# Substitutions in a nanobody directed at ABC-three component system middle component 6

The target is ABC-three component system middle component 6 from Methanobrevibacter.

Target sequence: MILPNKFLEEKDSLLYVGALLLDKLDVPSSVSELWNQVNDNKSVNNYERFIITLDMLYVLNLIELKNDKIRRINNDS

Starting nanobody, numbered sequentially along the chain: DVQLVESGGGLVQPGGSLRLSCAASESLANINQVAWYRQGPGEQRELVAVIYNGGLPGYADSVKGRFTISRDNAKNMVYLLMSNLRPEDTAVYYCNRIRRDPWGQGTQVTVSS

Co-folded model of the target and the binder:
Amino acid sequence: MILPNKFLEEKDSLLYVGALLLDKLDVPSSVSELWNQVNDNKSVNNYERFIITLDMLYVLNLIELKNDKIRRINNDS
Amino acid sequence: DVQLVESGGGLVQPGGSLRLSCAASESLANINQVAWYRQGPGEQRELVAVIYNGGLPGYADSVKGRFTISRDNAKNMVYLLMSNLRPEDTAVYYCNRIRRDPWGQGTQVTVSS
């Protein structure tokens, strides 16, 4: 019996927030620049979720940090 | 480069179900993420669901619990199963590798009694 469906739902929410952040990374952005673009989004909610989401994207190999800018990792290359 | 083609839209009554399909021209195994967007008349495209390589899904709050995204790498297909549809789900639905040109033509979903 899986009691903690909330934990699974929060993981799924971070996966959605990750896509919102990737959507904003058409142009590489610093952490603060990206935060300024998304800090009023209710799904992002707060800075801690934003940072955790960036960590998740990094672990999933979807973003990289180069020259103090966050960039999407493109599969086409 | 990679073409993503949407299909499966149609007219459906409130409370109904519909499955959208997204066919990829190249192997999905090499694509990190595919997302479904929707766009109502006069609105901006809204991200509604995403699926990452490995089958990890994410959903907007407005569709959570009603929509299911899945991928079948062997068939190069991504699906969006939409259940308990509401009039506000009416939109043109697009699949995309998250804001990458070119966008497909989309597939119209109309929820109306």

Every structure and binding outcome described here is a computational prediction, not a measurement.

## Step 1: Y52R+R99E

In the binder's CDR2, Tyr52 rests against target Leu15 and Leu62 and hydrogen-bonds to the backbone of Leu15 and Ala19. In CDR3, Arg99 forms a salt bridge with target Asp23.

With Y52R+R99E, the binder's predicted hold on the target loosens greatly, and the starting design remains the parent. No reliable binding arrangement emerges. A charge placed among leucines and an acid placed beside Asp23 are both plausible causes.

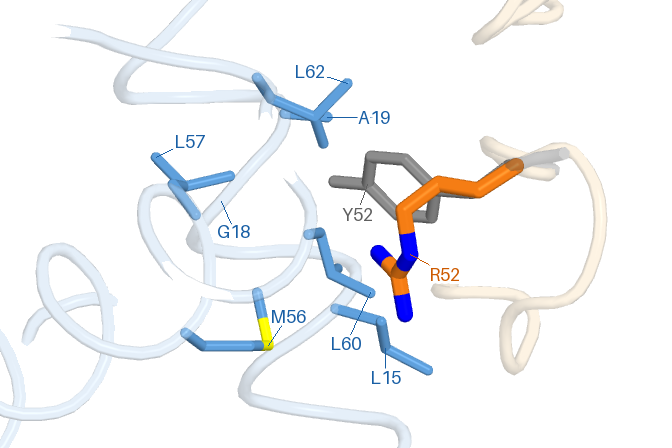
Y52R overlaid on the parent's pose near target Leu15, Ala19 and Leu62, with the old side chain gray, the new one orange and target residues blue. Throughout, dashed lines are the polar contacts of just the one model drawn; the text follows the consensus of the predictions, so the two can differ.

## Step 2: Y52L+I98L

Tyr52 is replaced together with binder Ile98, which contacts target Ala19, Leu22 and Asp23 and hydrogen-bonds through its backbone to Arg72.

As a result of Y52L+I98L, much predicted affinity is lost, and the parent stands. Leu52 still meets target Leu15 and Leu62 but lacks tyrosine's hydrogen bonds, while Leu98 no longer reaches Asp23. New contacts from binder Val50 and Leu56 apparently cannot compensate, suggesting that hydrophobicity alone is insufficient.

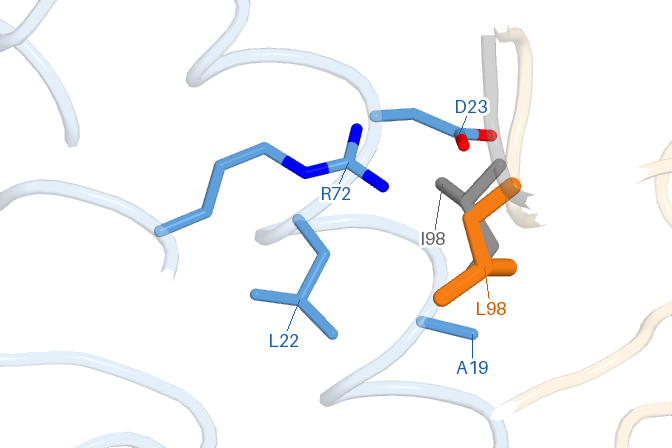
I98L beside target Ala19, Leu22, Asp23 and Arg72.

## Step 3: R99G

This substitution removes the binder side chain that pairs with target Asp23.

Predicted affinity after R99G is sharply reduced, so Arg99 stays. The variant cannot be placed confidently on the target. Losing the Asp23 contact, making CDR3 more flexible, or both could be responsible.

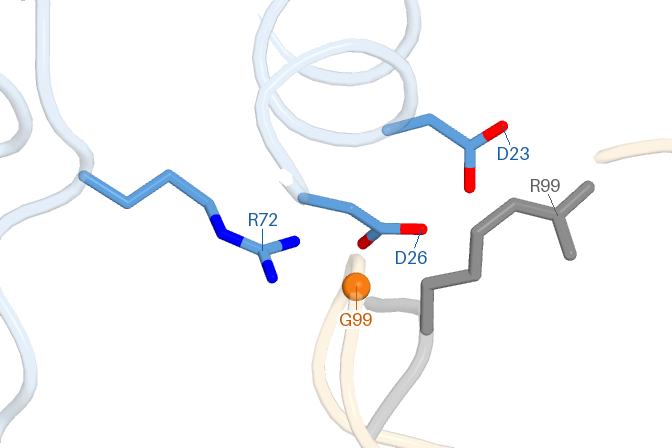
R99G overlaid on the parent's pose near target Asp23, Asp26 and Arg72.

## Step 4: N32Y+R99K

Asn32, in the binder's CDR1, touches target Leu62 and hydrogen-bonds to Asn75. It changes along with Arg99, the partner of target Asp23.

Due to N32Y+R99K, the modelled interaction is undermined, and neither substitution is kept. The binder sits differently, with Tyr32 against target Ser32, Glu33 and Asn36, and Lys99 bridging to Asp23 and Asp26. The bulky tyrosine may not fit the original site, although its effect is not isolated.

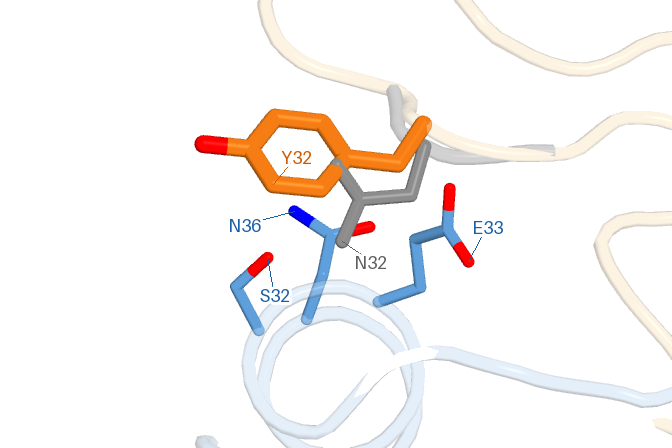
N32Y near target Ser32, Glu33 and Asn36, with the parent overlaid on the variant's pose.

## Step 5: Y52R+R99Y

Arginine replaces the binder ring lying against target Leu15 and Leu62, while tyrosine replaces the arginine paired with Asp23.

With Y52R+R99Y, the computed hold loosens severely, and the parent is retained. No dependable complex is found. As in step 1, arginine may suit the nonpolar patch poorly, but both variants also give up the salt bridge at position 99.

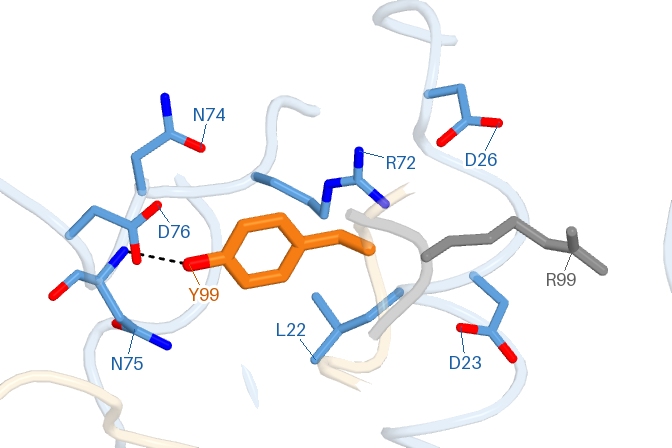
R99Y with target residues including Asp23, Asp26 and Arg72.

## Step 6: Y52F+I98G

Binder Tyr52 loses the hydroxyl that bonds to the target backbone, and Ile98 loses the side chain lying on target Ala19, Leu22 and Asp23.

As a result of Y52F+I98G, predicted affinity is gained, and this variant becomes the parent. Phe52 nestles against target Leu15, Ala19, Leu22 and Leu62, while Gly98 preserves the backbone hydrogen bond to Arg72. A wholly nonpolar ring probably suits this patch, and removing isoleucine may give it room, but neither substitution can be credited alone.

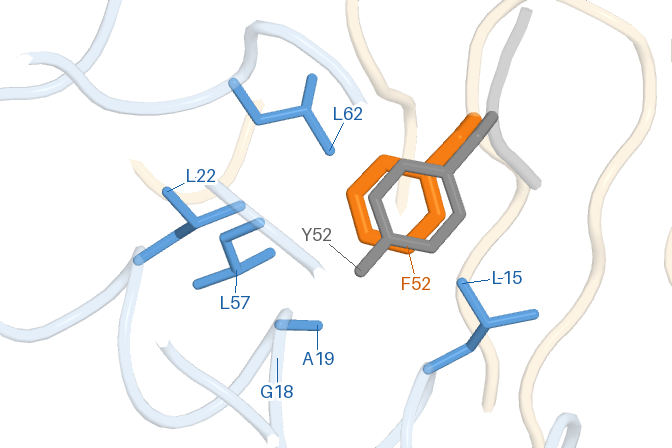
Y52F among target Leu15, Ala19, Leu22 and Leu62.

## Step 7: G58T

Gly58, in the binder's CDR2, only grazes target Asp12, Leu15 and Tyr16.

Expected affinity after G58T is greatly reduced, and glycine is kept. No convincing placement is obtained. Threonine's branched side chain may crowd the target helix, or the loop may need a backbone conformation that glycine adopts more easily.

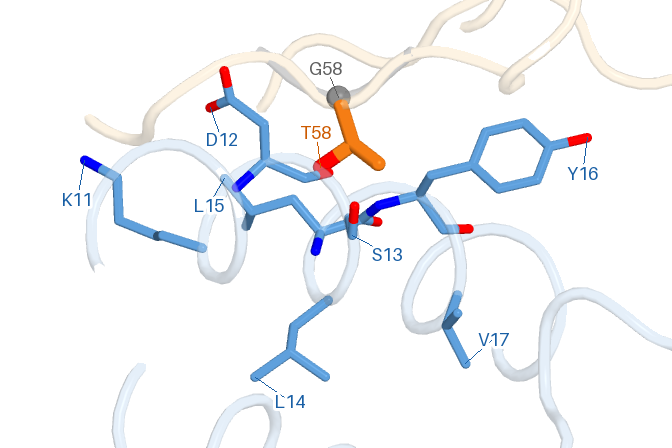
G58T overlaid on the parent's pose near target Asp12, Leu15 and Tyr16.

## Step 8: F52V+R100H

Binder Phe52 covers the target's leucine-rich patch, and in this parent Arg100 leans on target Asp26.

Due to F52V+R100H, the predicted interaction is badly undermined, and both are discarded. The complex has no well-defined geometry. Valine is probably too short to replace the ring, and the mostly neutral histidine removes positive charge near an acidic surface.

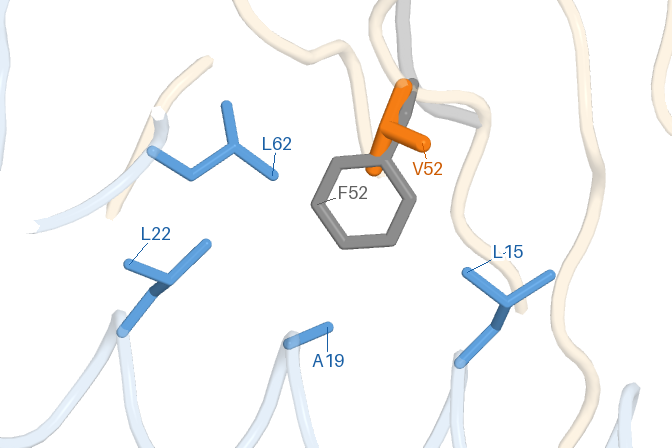
F52V beside target Leu15, Ala19, Leu22 and Leu62.

## Step 9: R99N

In the current parent, binder Arg99 no longer pairs with target Asp23 and merely brushes Asp26 and Arg72.

With R99N, the modelled hold tightens, and Asn99 is carried forward. It lies against target Asp23 and hydrogen-bonds to that residue's backbone. Binder Asn32 regains its hydrogen bond to target Asn75, and binder Arg100 recovers its hydrogen bond to Asn74 and salt bridge with Asp76. A short amide seems to seat this version of the loop better than a long, scarcely engaged arginine.

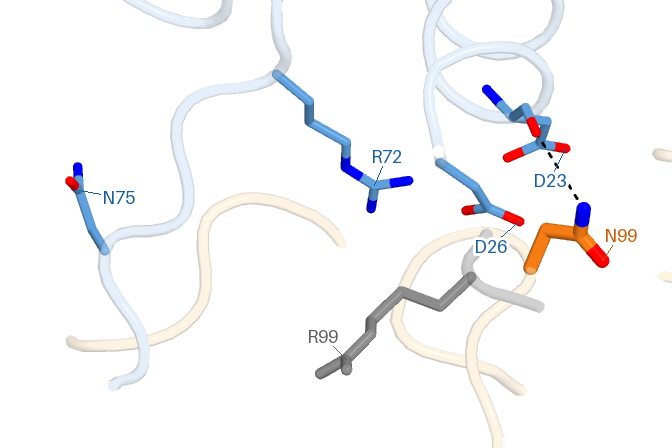
R99N near target Asp23, Asp26, Arg72 and Asn75.

## Step 10: N32K+F52L

Binder Asn32 now hydrogen-bonds to target Asn75 and the backbone of Ile73, while Phe52 spans the nonpolar patch.

As a result of N32K+F52L, computed affinity is lost, and the parent stays. Lys32 trades those bonds for a link to the backbone of target Asn61, and Leu52 reaches only Leu62. Thinner hydrophobic coverage and altered hydrogen bonding may both contribute.

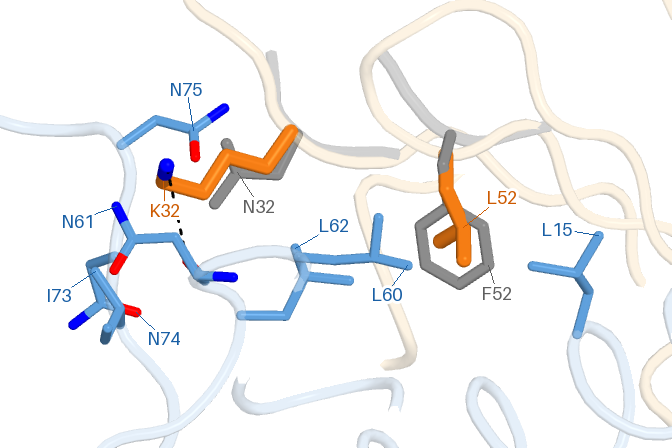
N32K+F52L near target Leu15, Asn61, Leu62, Ile73 and Asn75.

## Step 11: Q33L+P57V

Both binder residues make only glancing contact, Gln33 with target Ala19, Leu22 and Arg72, and Pro57 with target Asp12 and Leu15.

Predicted affinity after Q33L+P57V is much reduced, and the pair is dropped. The new side chains remain marginal, yet binder Asn32 loses its hydrogen bond to target Asn75, and Arg100 its salt bridge with target Asp76. Local contacts do not explain this, so an indirect effect on loop shape is possible.

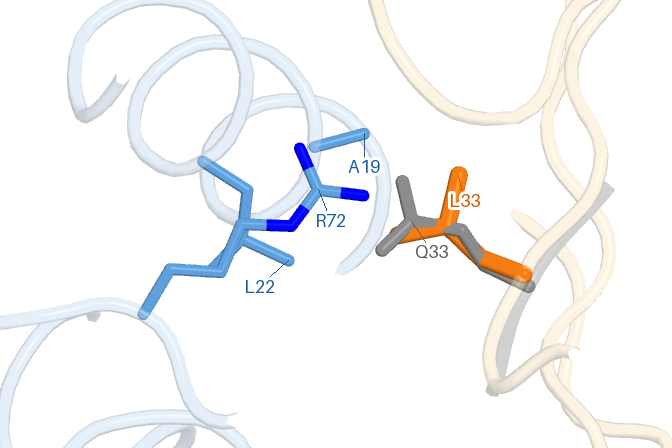
Q33L beside target Ala19, Leu22 and Arg72.

## Step 12: I31L+Y59R

Binder Ile31 has no consistent contact with the target, and Tyr59 just skims target Asp12 and Tyr16.

Due to I31L+Y59R, the predicted interaction is reinforced, giving a new parent. Leu31 touches target Asp76, while Arg59 engages target Asp12 through a salt bridge and a backbone hydrogen bond. Pairing a largely unused carboxylate is an attractive explanation, though Leu31 may share the credit.

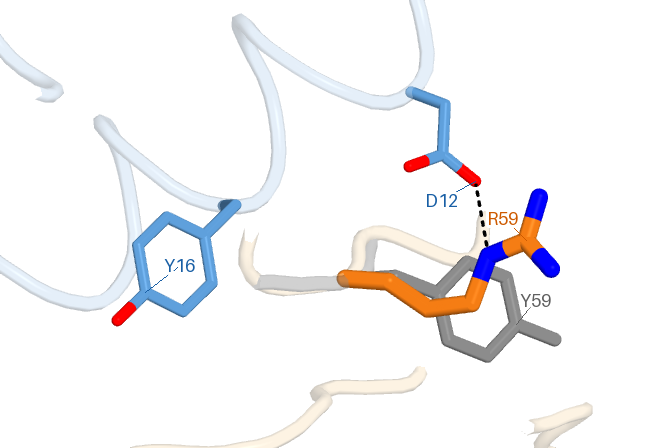
Y59R beside target Asp12 and Tyr16.

## Step 13: R97Y+R100Y

Binder Arg97 and Arg100 both form salt bridges with target Asp76 and contact Arg72. Arg100 also hydrogen-bonds to target Asn74.

With R97Y+R100Y, the expected hold loosens drastically, so the arginines remain. No trustworthy pose results. Tyrosines cannot balance the charge of Asp76, which probably outweighs any relief of repulsion between binder Arg100 and target Arg72.

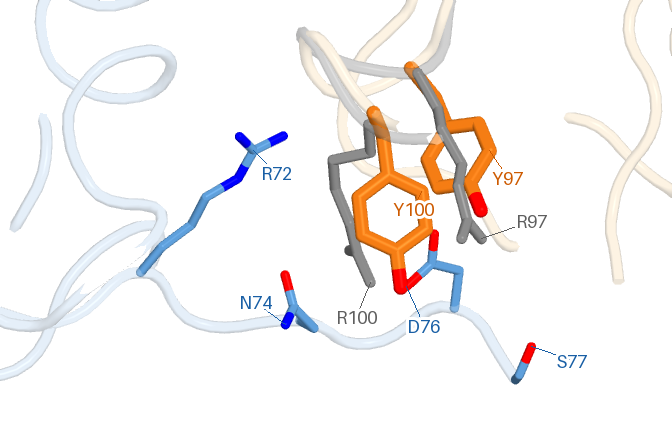
R97Y+R100Y overlaid on the parent's pose near target Arg72, Asn74, Asp76 and Ser77.

## Step 14: R59Y+N99R

Binder Arg59, paired with target Asp12, and Asn99, bonded to the backbone of target Asp23, revert to their starting identities.

As a result of R59Y+N99R, a great deal of predicted affinity is lost, and the parent is kept. Tyr59 hardly reaches Asp12. Arg99 forms a salt bridge with Asp23, but binder Gln33 and Arg100 lose their hydrogen bonds to target Arg72 and Asn74, respectively. The restored bridge apparently cannot repay these combined losses.

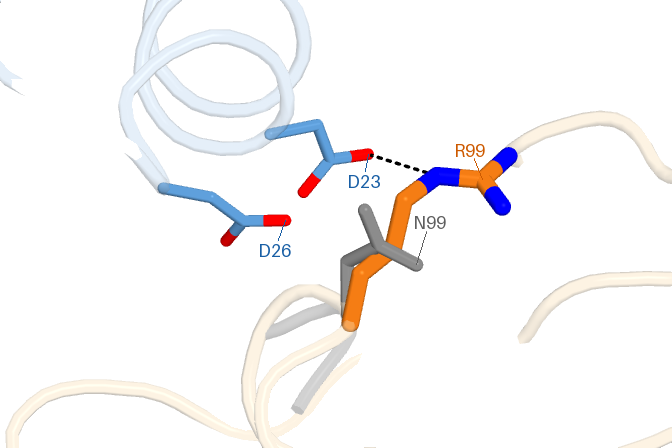
N99R beside target Asp23 and Asp26.

## Step 15: R100L

Binder Arg100 interacts with target Asn74 and Asp76 while lying against the similarly charged Arg72.

Modelled affinity after R100L is steeply reduced, and leucine is not adopted. The binder takes another orientation, with Leu100 against target Leu8 and Glu9. This lone substitution suggests that the polar contacts of Arg100 help anchor CDR3 despite the neighboring positive charge.

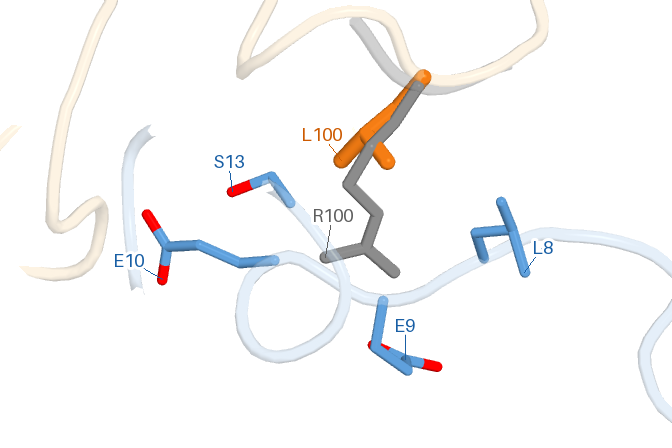
R100L near target Leu8, Glu9, Glu10 and Ser13, with the parent overlaid on the variant's pose.

## Step 16: F52Y+N99D

Binder Phe52, on the leucine-rich patch, regains a hydroxyl, and Asn99, against target Asp23, becomes an acid.

Due to F52Y+N99D, the computed interaction is heavily undermined, leaving the parent in place. The binder finds no clear position. Repulsion between Asp99 and Asp23 is a likely factor, since Tyr52 allows a defined complex in the starting design, but the hydroxyl may also carry a cost.

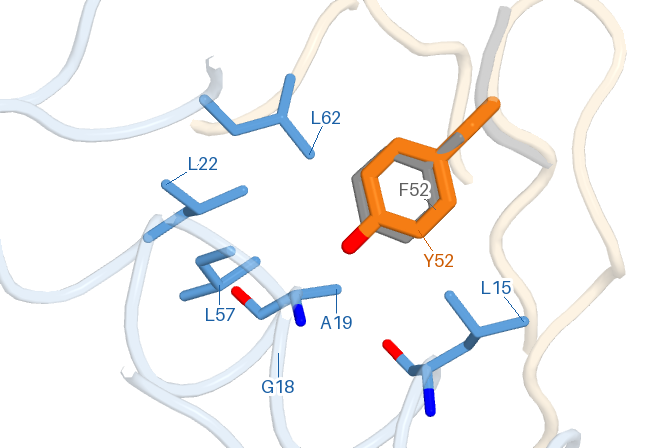
F52Y overlaid on the parent's pose near target Leu15, Ala19, Leu22 and Leu62.

## Step 17: L31T+R59M

Binder Leu31 rests on target Asp76, and Arg59 pairs with target Asp12.

With L31T+R59M, the predicted hold loosens, and neither is carried forward. Thr31 and Met59 scarcely touch those partners, and binder Gln33 and Arg97 lose hydrogen bonds to target Arg72. Methionine offers length without charge, which is consistent with a role for the Asp12 salt bridge, although Thr31 may also matter.

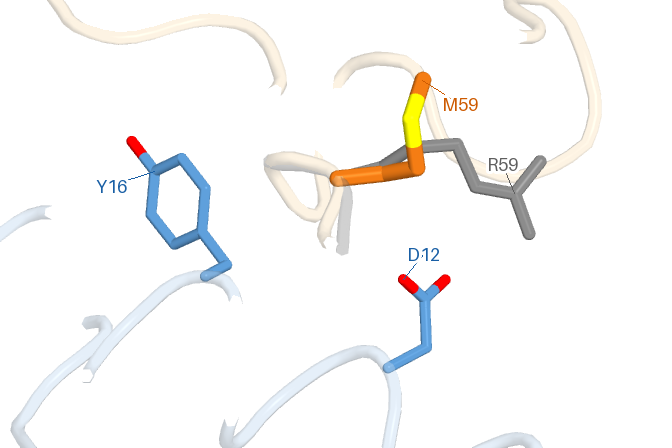
R59M beside target Asp12 and Tyr16.

## The resulting design and what the target favors

The best design overall is that of step 12. It carries I31L+Y52F+Y59R+I98G+R99N, has a confidently modelled interface, and is predicted to bind far better than the starting nanobody.

Final sequence: DVQLVESGGGLVQPGGSLRLSCAASESLANLNQVAWYRQGPGEQRELVAVIFNGGLPGRADSVKGRFTISRDNAKNMVYLLMSNLRPEDTAVYYCNRGNRDPWGQGTQVTVSS

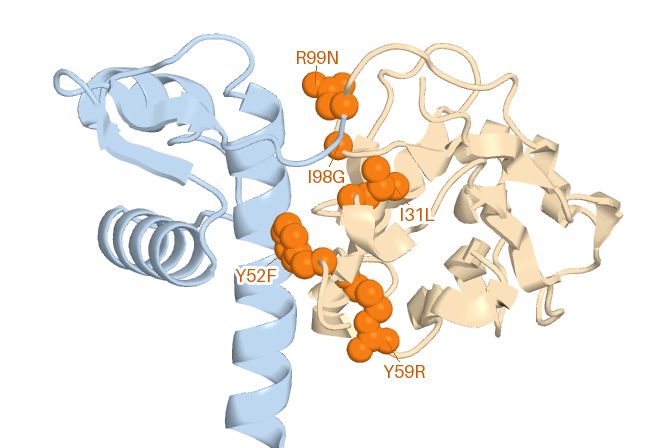
The whole final complex, with the target pale blue, the binder pale orange and side chains that differ from the start as orange spheres.

The predictions favor a nonpolar center flanked by polar anchors. At the center, binder position 52 does best with phenylalanine, accompanied by Gly98, covering target Leu15, Ala19, Leu22 and Leu62. Binder Leu47, Val50, Leu56 and Ala60 extend the nonpolar contact, and Tyr37 hydrogen-bonds to target Asp23, although none of these is varied here.

On the flanks, the favored binder offers arginine at 59 to target Asp12, and arginines at 97 and 100 to target Asp76, with Leu31 alongside. Neutral amides suit the remaining polar sites: Asn99 for the backbone of target Asp23, Asn32 for target Ile73 and Asn75, and Gln33 for target Arg72. Not every nearby acid therefore calls for a salt bridge.

The clearest things to avoid, each tested alone, are threonine in place of binder Gly58, glycine at 99 and leucine at 100. Paired substitutions also argue, less directly, against charged or smaller aliphatic residues at 52, acids at 99, larger residues at 32, and replacing Gln33 and Pro57 together.